The starting design was a 113-residue nanobody directed against a DUF1330 domain-containing protein from Nostocaceae.

Target sequence: MLIMLYYKLVGHTPVAVNSLLEWQDYLHSVQDSGQHLVAETIVGEAKVSTNFSGFDLTFGDPPLLFETMVLGGPHHGRMQRYSTWEQARFGHDRTVIEVMTTSPPDE

Starting nanobody: EVQLVESGGGVVQPGGSLRLSCVASRIILILLNVAWYRQTPGNQRDWLATINIFGDTYYADSVKGRFTVSRDNAKNTVYLQMNSLRPEDTALYYCRDMHYDYWGQGTLVTVSS

Here is the predicted structure of the unmutated complex.
């Protein structure tokens, strides 16, 4: 049994793809469209970016296919992953609040 | 074993340009979200730029407007184009795949005045 690590997004629903070539074609087809973007929020010098990732390296059930990344600022490198668009939407907003209100884990 | 390989470093005069490349050491390893960092002796690695699998790009303020990260998925390669180089850009430059948490060995860039 071959378990696929790669997914495409149909609407807001992840769907496994049959091959790496199909996945690469999907990535190209949505480039610059924004269809994979759940949310982006600027907080001071940081950007909180939440996207469909297109892959799951954990072989999870359900797979972790959405991610929030904090880029720049004191919280740079913070990452959280989610299984659904809706979880990612909620996690994005929570991360924004945390970036606005907490000190980085630095000690 | 080193999983990522940077190349394109060298010696350049101030105001010059260099293009760095980041490739996987094994053909089966697909680069996912790749970030560039640099390091000078005695200091922590500084984040410079990130590109995700969809081609979205993000930059540290210190290099915005001078550095451009890009990727060619057909070649499984990520690039860092560095323009308007300054002596303070002298450093060892690393790529990192954020999901595998793999680093390269680094490529040295020297900007001599």
């Amino acid at each position: 049994m071959l378990i696929m690590l790669y997914y495409k997004l149909v609407g807001h629903t992840p769907v496994a793809v049959n091959s790496l070539l199909e996945w690469q074609d999907y990535l190209h087809s949505v480039q610059d469209s924004g269809q994979h973007l759940v949310a982006e929020t600027i907080v001071g010098e940081a950007k909180v970016s939440t996207n469909f990732s297109g892959f799951d390296l954990t072989f999870g059930d359900p797979p972790l296919l959405f991610e929030t990344m904090v880029l720049g600022g004191p919280h740079h490198g913070r990452m959280q992953r989610y299984s659904t668009w809706e979880q990612a939407r909620f996690g994005h907003d929570r991360t924004v609040i945390e970036v606005m209100t907490t000190s980085p884990p630095d000690e | 074993e080193v999983q990522l390989v940077e190349s394109g470093g060298g010696v350049v005069q101030p105001g010059g340009s260099l293009r760095l490349s980041c490739v996987a050491s094994r053909i089966i390893l697909i680069l996912l979200n790749v970030a560039w960092y640099r390091q000078t002796p005695g200091n922590q690695r500084d984040w410079l730029a990130t590109i995700n699998i969809f081609g979205d790009t993000y930059y540290a303020d210190s290099v915005k407007g001078r550095f451009t990260v890009s990727r060619d998925n057909a070649k499984n390669t990520v690039y860092l184009q560095m323009n308007s180089l300054r002596p303070e850009d002298t450093a060892l430059y690393y790529c990192r795949d954020m999901h595998y948490d793999y680093w390269g060995q680094g490529t040295l860039v020297t900007v001599s005045s």

Numbering is sequential along each chain rather than by an antibody scheme, and all mutations belong to the binder. In CDR2, Ile53 lay against target Trp23 and Leu27, Phe54 sat between a helix and the target segment around Phe52, and Thr50 and Tyr58 joined framework Trp47 around target Leu71. CDR1 and CDR3 reached target Phe55 and Leu57, with binder Asn33 and His99 hydrogen-bonding to target Glu67. All structures and outcomes described here were computed, not measured.

## Step 1: positions 58 and 99

The mutations p.Tyr58Trp and p.His99Trp enlarged two rings. Tyr58 had touched target Lys47 and Leu71 and hydrogen-bonded to Ser49, while His99 had met target Phe55 and Glu67. Taken together, they appeared binding-neutral in the prediction and were not kept. Trp58 hydrogen-bonded to target Glu40 instead, and Trp99 lay against target Phe55, Leu57 and Arg81, so new contacts may have offset the lost bonds.

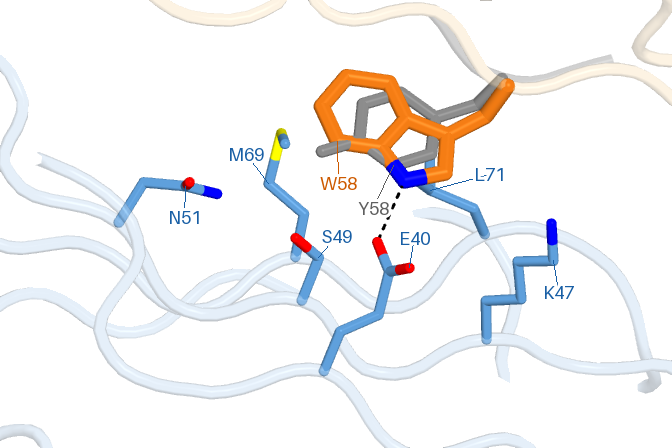
The p.Tyr58Trp site, with the old side chain gray, the new one orange, and target residues including Glu40, Ser49 and Leu71 blue. Each close-up shows one of several predicted models, with close polar atoms joined by dashes; a bond that most other predictions lack is treated as absent in the text.

## Step 2: positions 32 and 54

Here p.Leu32Ile altered a contact with target Phe55 and Leu57, and p.Phe54Glu replaced the ring among target Leu27, Val30, His36, Phe52 and Ser53. Predicted binding fell far below the baseline. No reliable pose emerged; burying a charge in largely nonpolar surroundings was a plausible cause, although neither mutation was isolated.

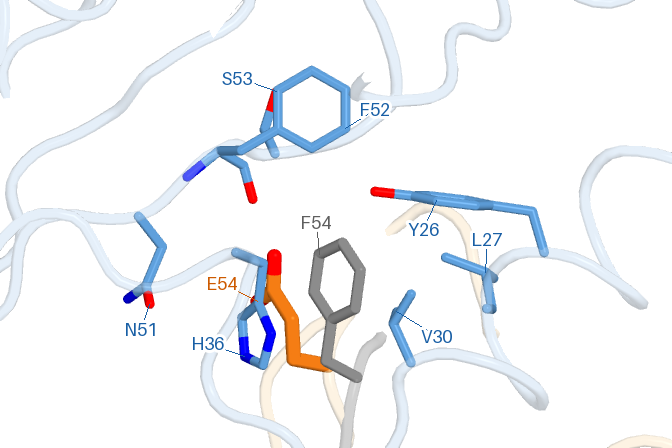
The p.Phe54Glu variant laid onto the earlier pose, near target Leu27, Val30 and His36.

## Step 3: position 54

The mutation p.Phe54Asn put a small amide in place of the same ring beside target Leu27 and Val30. The model indicated impaired binding. Asn54 hydrogen-bonded to target Asn51 and the pose shifted, drawing binder Trp47 off target Leu71 and binder Ile53 off target Trp23. New CDR1 contacts apparently could not compensate.

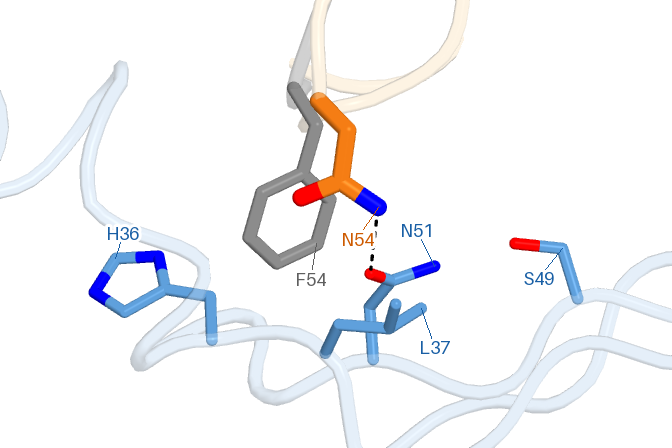
The p.Phe54Asn site near target His36 and Asn51, with the old binder laid onto the new pose.

## Step 4: position 54

With p.Phe54Leu, an aliphatic side chain replaced the ring lodged between target Leu27 and Phe52. This seemed to hurt predicted binding severely. The binder could not be placed with confidence, suggesting that hydrophobicity alone was insufficient here.

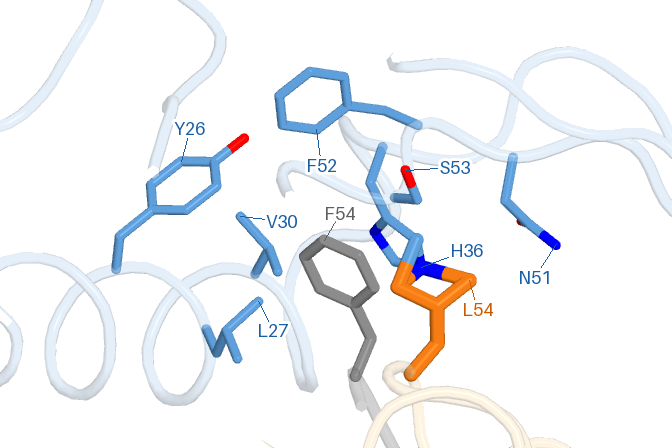
The p.Phe54Leu site among target Leu27, Val30, His36 and Phe52.

## Step 5: positions 54 and 100

Next, p.Phe54Tyr added a hydroxyl to the ring beside target Phe52, and p.Tyr100Arg replaced a CDR3 contact with target Leu57. When these were modelled, the complex was stabilized, and both entered the baseline. Tyr54 still touched target Leu27, Val30 and His36 and added a hydrogen bond to the Phe52 backbone. Arg100 found no steady partner, and binder Asn33 lost its bond to target Glu67. The backbone bond offered a likely explanation, but the two mutations were not separated.

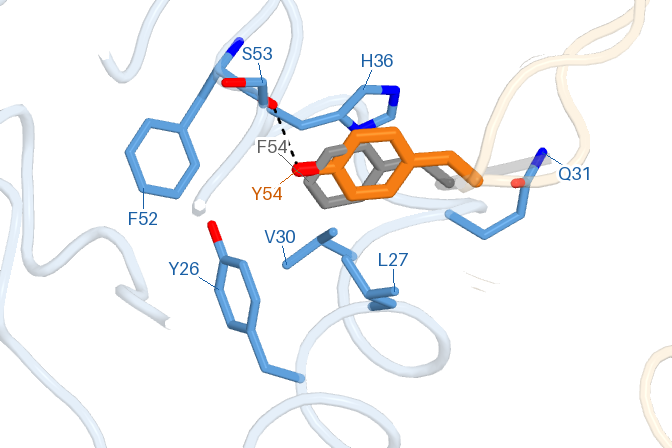
The p.Phe54Tyr site with target Leu27, Val30, His36 and Phe52.

## Step 6: positions 54 and 58

The pair p.Tyr54Thr and p.Tyr58Asp removed both that ring and the one then touching target Glu40, Lys47 and Leu71. The nanobody was predicted to end up binding far worse. It had no dependable pose, perhaps because two short polar side chains could not cover the vacated surfaces.

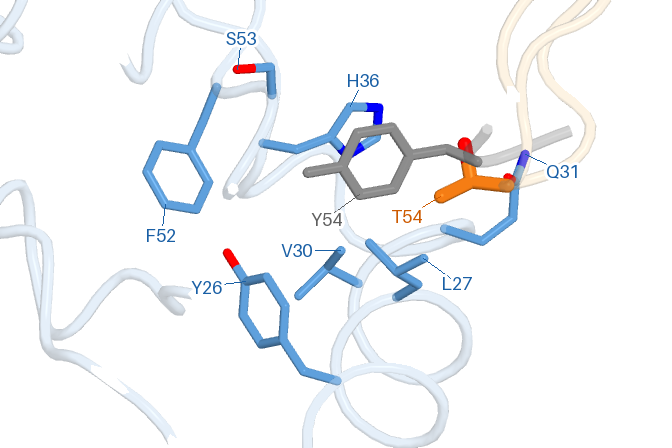
The p.Tyr54Thr variant laid onto the earlier pose, near target Leu27, His36 and Phe52.

## Step 7: position 99

In CDR3, p.His99Asn replaced a residue that hydrogen-bonded to target Glu67 and touched Met79. Taken on its own, it appeared to favor binding in the model and was carried forward. Asn99 preserved the bond and rested against target Phe55, while CDR1 contacts shifted from binder Ile30 and Leu31 toward Leu32. The smaller amide may have served Glu67 with a better fit.

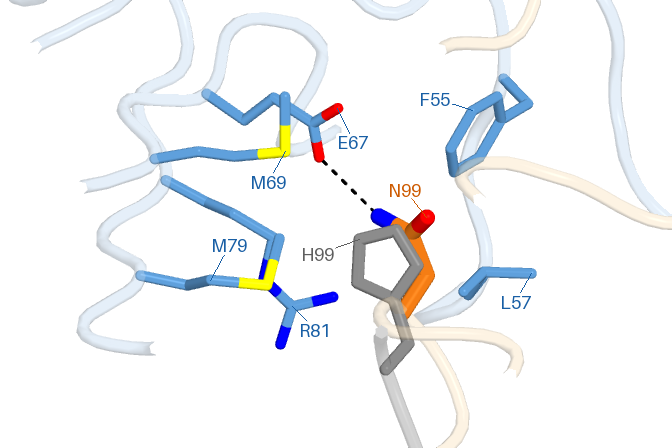
The p.His99Asn site with target Phe55, Glu67 and Met79.

## Step 8: positions 30 and 32

In CDR1, p.Ile30Phe changed a contact with target Met4 and Leu20, and p.Leu32Gly removed a side chain lying on target Met4, Phe55 and Leu57. Per the model, binding moved upward, and both joined the baseline. Phe30 nestled among target Tyr6, Leu20, Trp23 and Phe55, Gly32 made no lasting contact, and binder Met98 reached target Met79. The ring probably suited this aromatic cluster, and glycine may have made room, though their shares were unresolved.

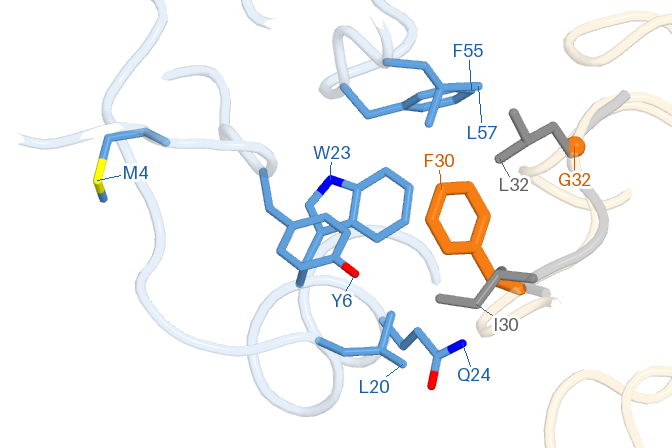
The p.Ile30Phe and p.Leu32Gly sites with target Tyr6, Leu20, Trp23 and Phe55.

## Step 9: position 57

The mutation p.Thr57Lys placed a charge at a CDR2 position with no steady target contact. The model returned essentially unaltered binding, and threonine stayed. Lysine also found no partner, which probably explained the indifference.

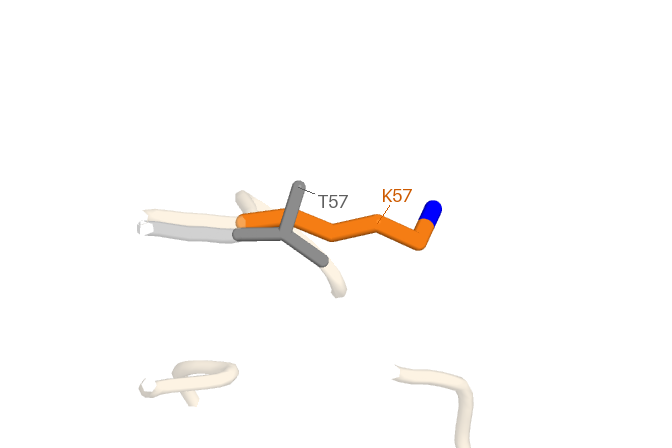
The p.Thr57Lys site, with no target residue close enough to draw.

## Step 10: position 54

With p.Tyr54Pro, the binder gave up the ring that touched target Leu27, Val30 and His36 and bonded to the Phe52 backbone. The change seemed to hurt predicted binding. Pro54 reached only target His36 and Ser53, and neighboring binder Ile53 left target Leu27 and Phe55, again suggesting that the site preferred an aromatic ring.

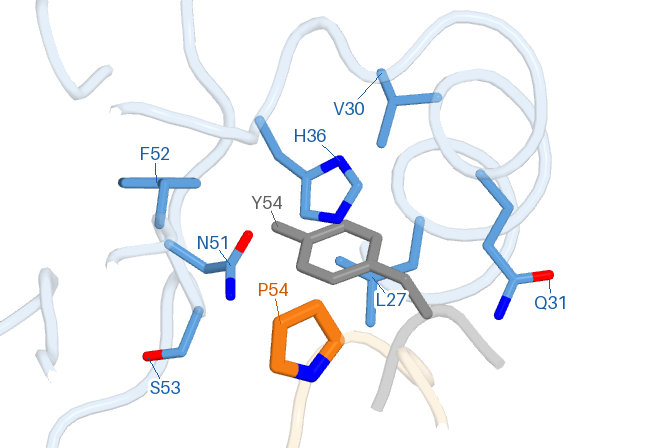
The p.Tyr54Pro site with target Leu27, His36 and Ser53.

## Step 11: positions 30 and 50

Here p.Phe30Val shrank the residue in the target's aromatic cluster, and p.Thr50Asn altered a contact with target Leu71. When the pair was modelled, the complex was strongly destabilized. Val30 retained target Tyr6 and Trp23 but not Leu20 or Phe55, whereas Asn50 still touched Leu71. Binder Asn33 also lost its bond to target Glu67, present again in the baseline. Poorer filling of the cluster probably contributed, though Asn50 could not be excluded.

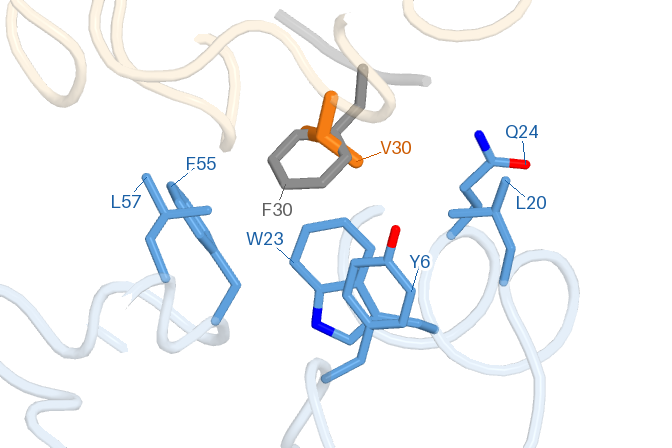
The p.Phe30Val site with target Tyr6, Leu20, Trp23 and Phe55.

## Step 12: position 30

The mutation p.Phe30Ile restored the original residue where the ring had touched target Tyr6, Leu20, Trp23 and Phe55. The nanobody ended up with far worse predicted binding. Ile30 reached only Tyr6 and Trp23, implying that, with Gly32 present, the ring was needed to span the cluster.

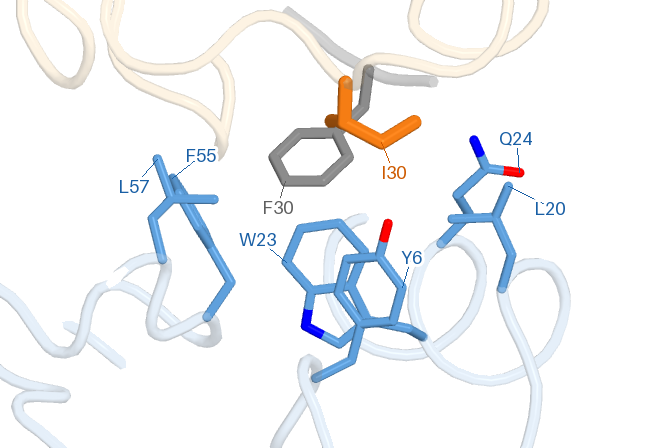
The p.Phe30Ile site with target Tyr6, Leu20, Trp23 and Phe55.

## Step 13: positions 52 and 100

Next, p.Asn52Tyr enlarged a CDR2 residue that grazed target Asn51 and Met69, and p.Arg100Lys changed one that now lay on target Leu57. Together they appeared to disfavor computed binding strongly. Tyr52 met target Asn51 and Leu71, and Lys100 kept Leu57, but binder Ile53, Tyr58 and Met98 lost contacts. Added bulk at position 52 may have disturbed the fit, although it was not tested alone.

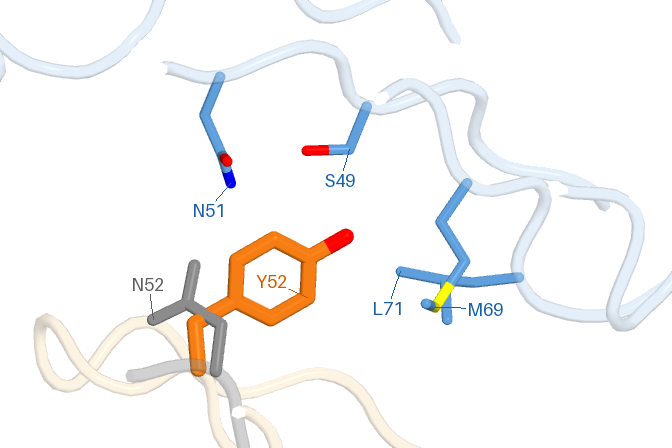
The p.Asn52Tyr site with target Asn51, Met69 and Leu71.

## Step 14: position 56

In CDR2, p.Asp56Asn neutralized a residue hydrogen-bonded to target His36. Modelled binding rose above the baseline, and the mutation was kept. Asn56 only brushed His36, binder Ile53 left target Phe55, and binder Tyr58 lost its bond to target Ser49. The contacts did not explain the gain.

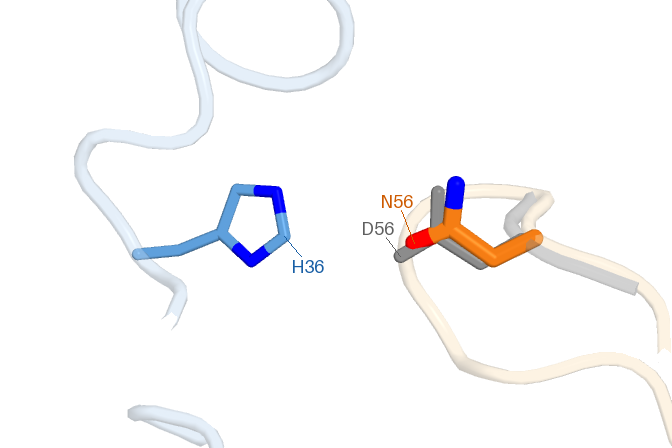
The p.Asp56Asn site beside target His36.

## Step 15: position 30

On the updated baseline, p.Phe30Ile again replaced the ring among target Tyr6, Leu20, Trp23 and Phe55. The model indicated greatly impaired binding. Ile30 held only Trp23, supporting the inference that a smaller, branched side chain underfilled this site.

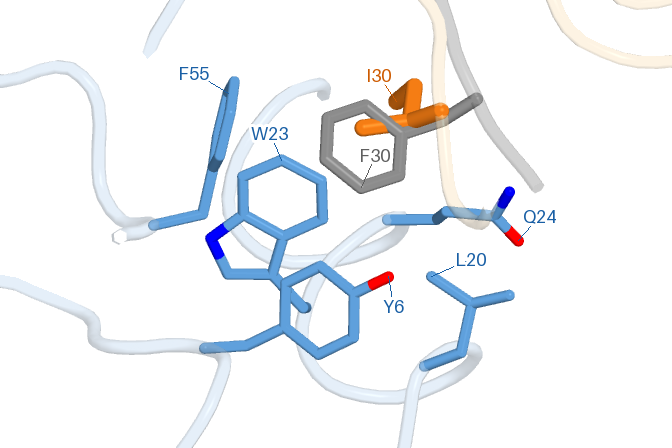
The p.Phe30Ile site among target Tyr6, Leu20, Trp23 and Phe55.

## Step 16: position 33

The mutation p.Asn33Thr shortened a CDR1 residue that hydrogen-bonded to target Glu67 and touched Met69. It seemed to hurt binding in the prediction. Thr33 kept Met69 but lost the bond, probably because its hydroxyl could not reach as far as the amide.

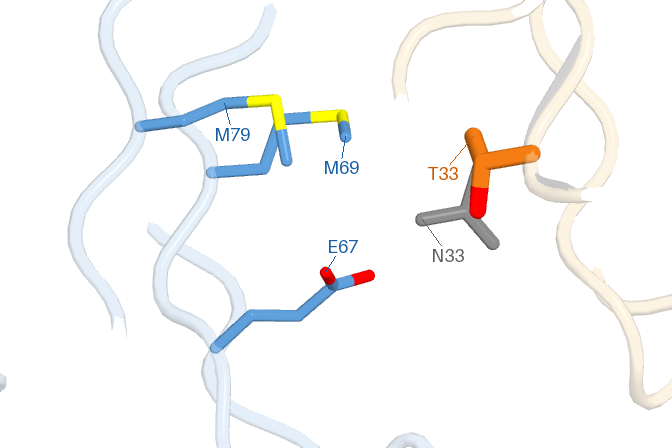
The p.Asn33Thr site with target Glu67, Met69 and Met79.

## Step 17: positions 30 and 99

Here p.Phe30Lys put a charge in the target's aromatic cluster, and p.Asn99Leu replaced the amide beside target Phe55 and Glu67. The modelled complex was greatly destabilized. No trustworthy pose remained, plausibly because each side chain was mismatched to the polarity of its site, though either could have dominated.

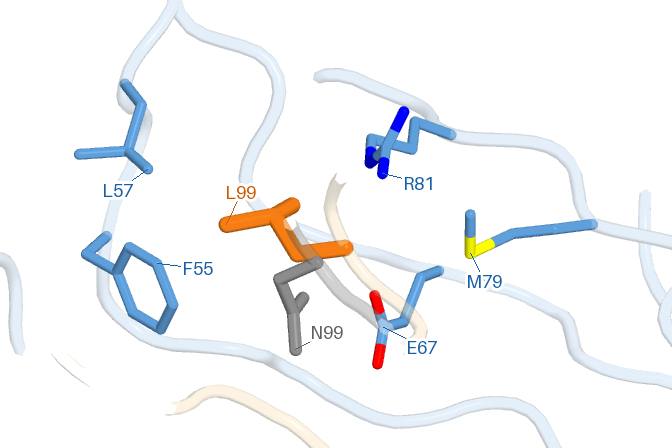
The p.Asn99Leu site with target Phe55, Glu67 and Met79.

## What the predictions favored

The best design carried p.Ile30Phe, p.Leu32Gly, p.Phe54Tyr, p.Asp56Asn, p.His99Asn and p.Tyr100Arg. Its interface was modelled with confidence, and it was predicted to bind far better than the start.

Final nanobody: EVQLVESGGGVVQPGGSLRLSCVASRIILFLGNVAWYRQTPGNQRDWLATINIYGNTYYADSVKGRFTVSRDNAKNTVYLQMNSLRPEDTALYYCRDMNRDYWGQGTLVTVSS

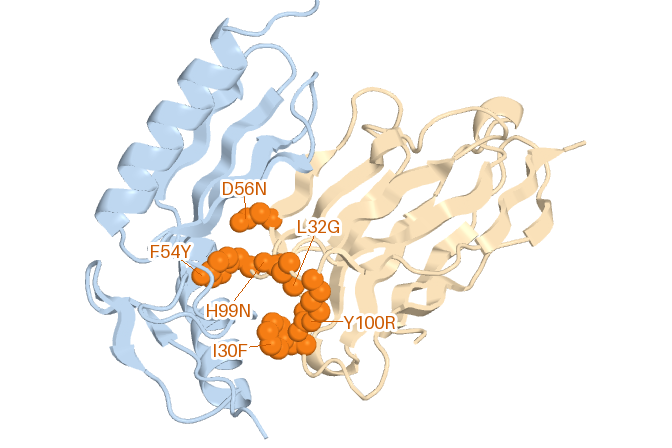
The final complex, with the target pale blue, the binder pale orange and the side chains that differ from the start as orange spheres.

The predictions favored two aromatic anchors on the binder: phenylalanine at position 30, spanning target Tyr6, Leu20, Trp23 and Phe55, and a ring at position 54, where tyrosine also bonded to the backbone of target Phe52. They preferred asparagine at positions 33 and 99, facing target Glu67, and asparagine over aspartate at 56. Binder Trp47, Thr50 and Tyr58 covered target Leu71, and binder Ile53 lay on the helix bearing target Trp23 and Leu27. Position 57 tolerated lysine, while the separate value of Gly32 and Arg100 remained unknown.

The predictions argued most clearly against non-aromatic residues at positions 30 and 54, even hydrophobic ones, and also against shortening Asn33. Bulk at 52, aspartate at 58 and leucine at 99 were suspect, but were tested only alongside other mutations.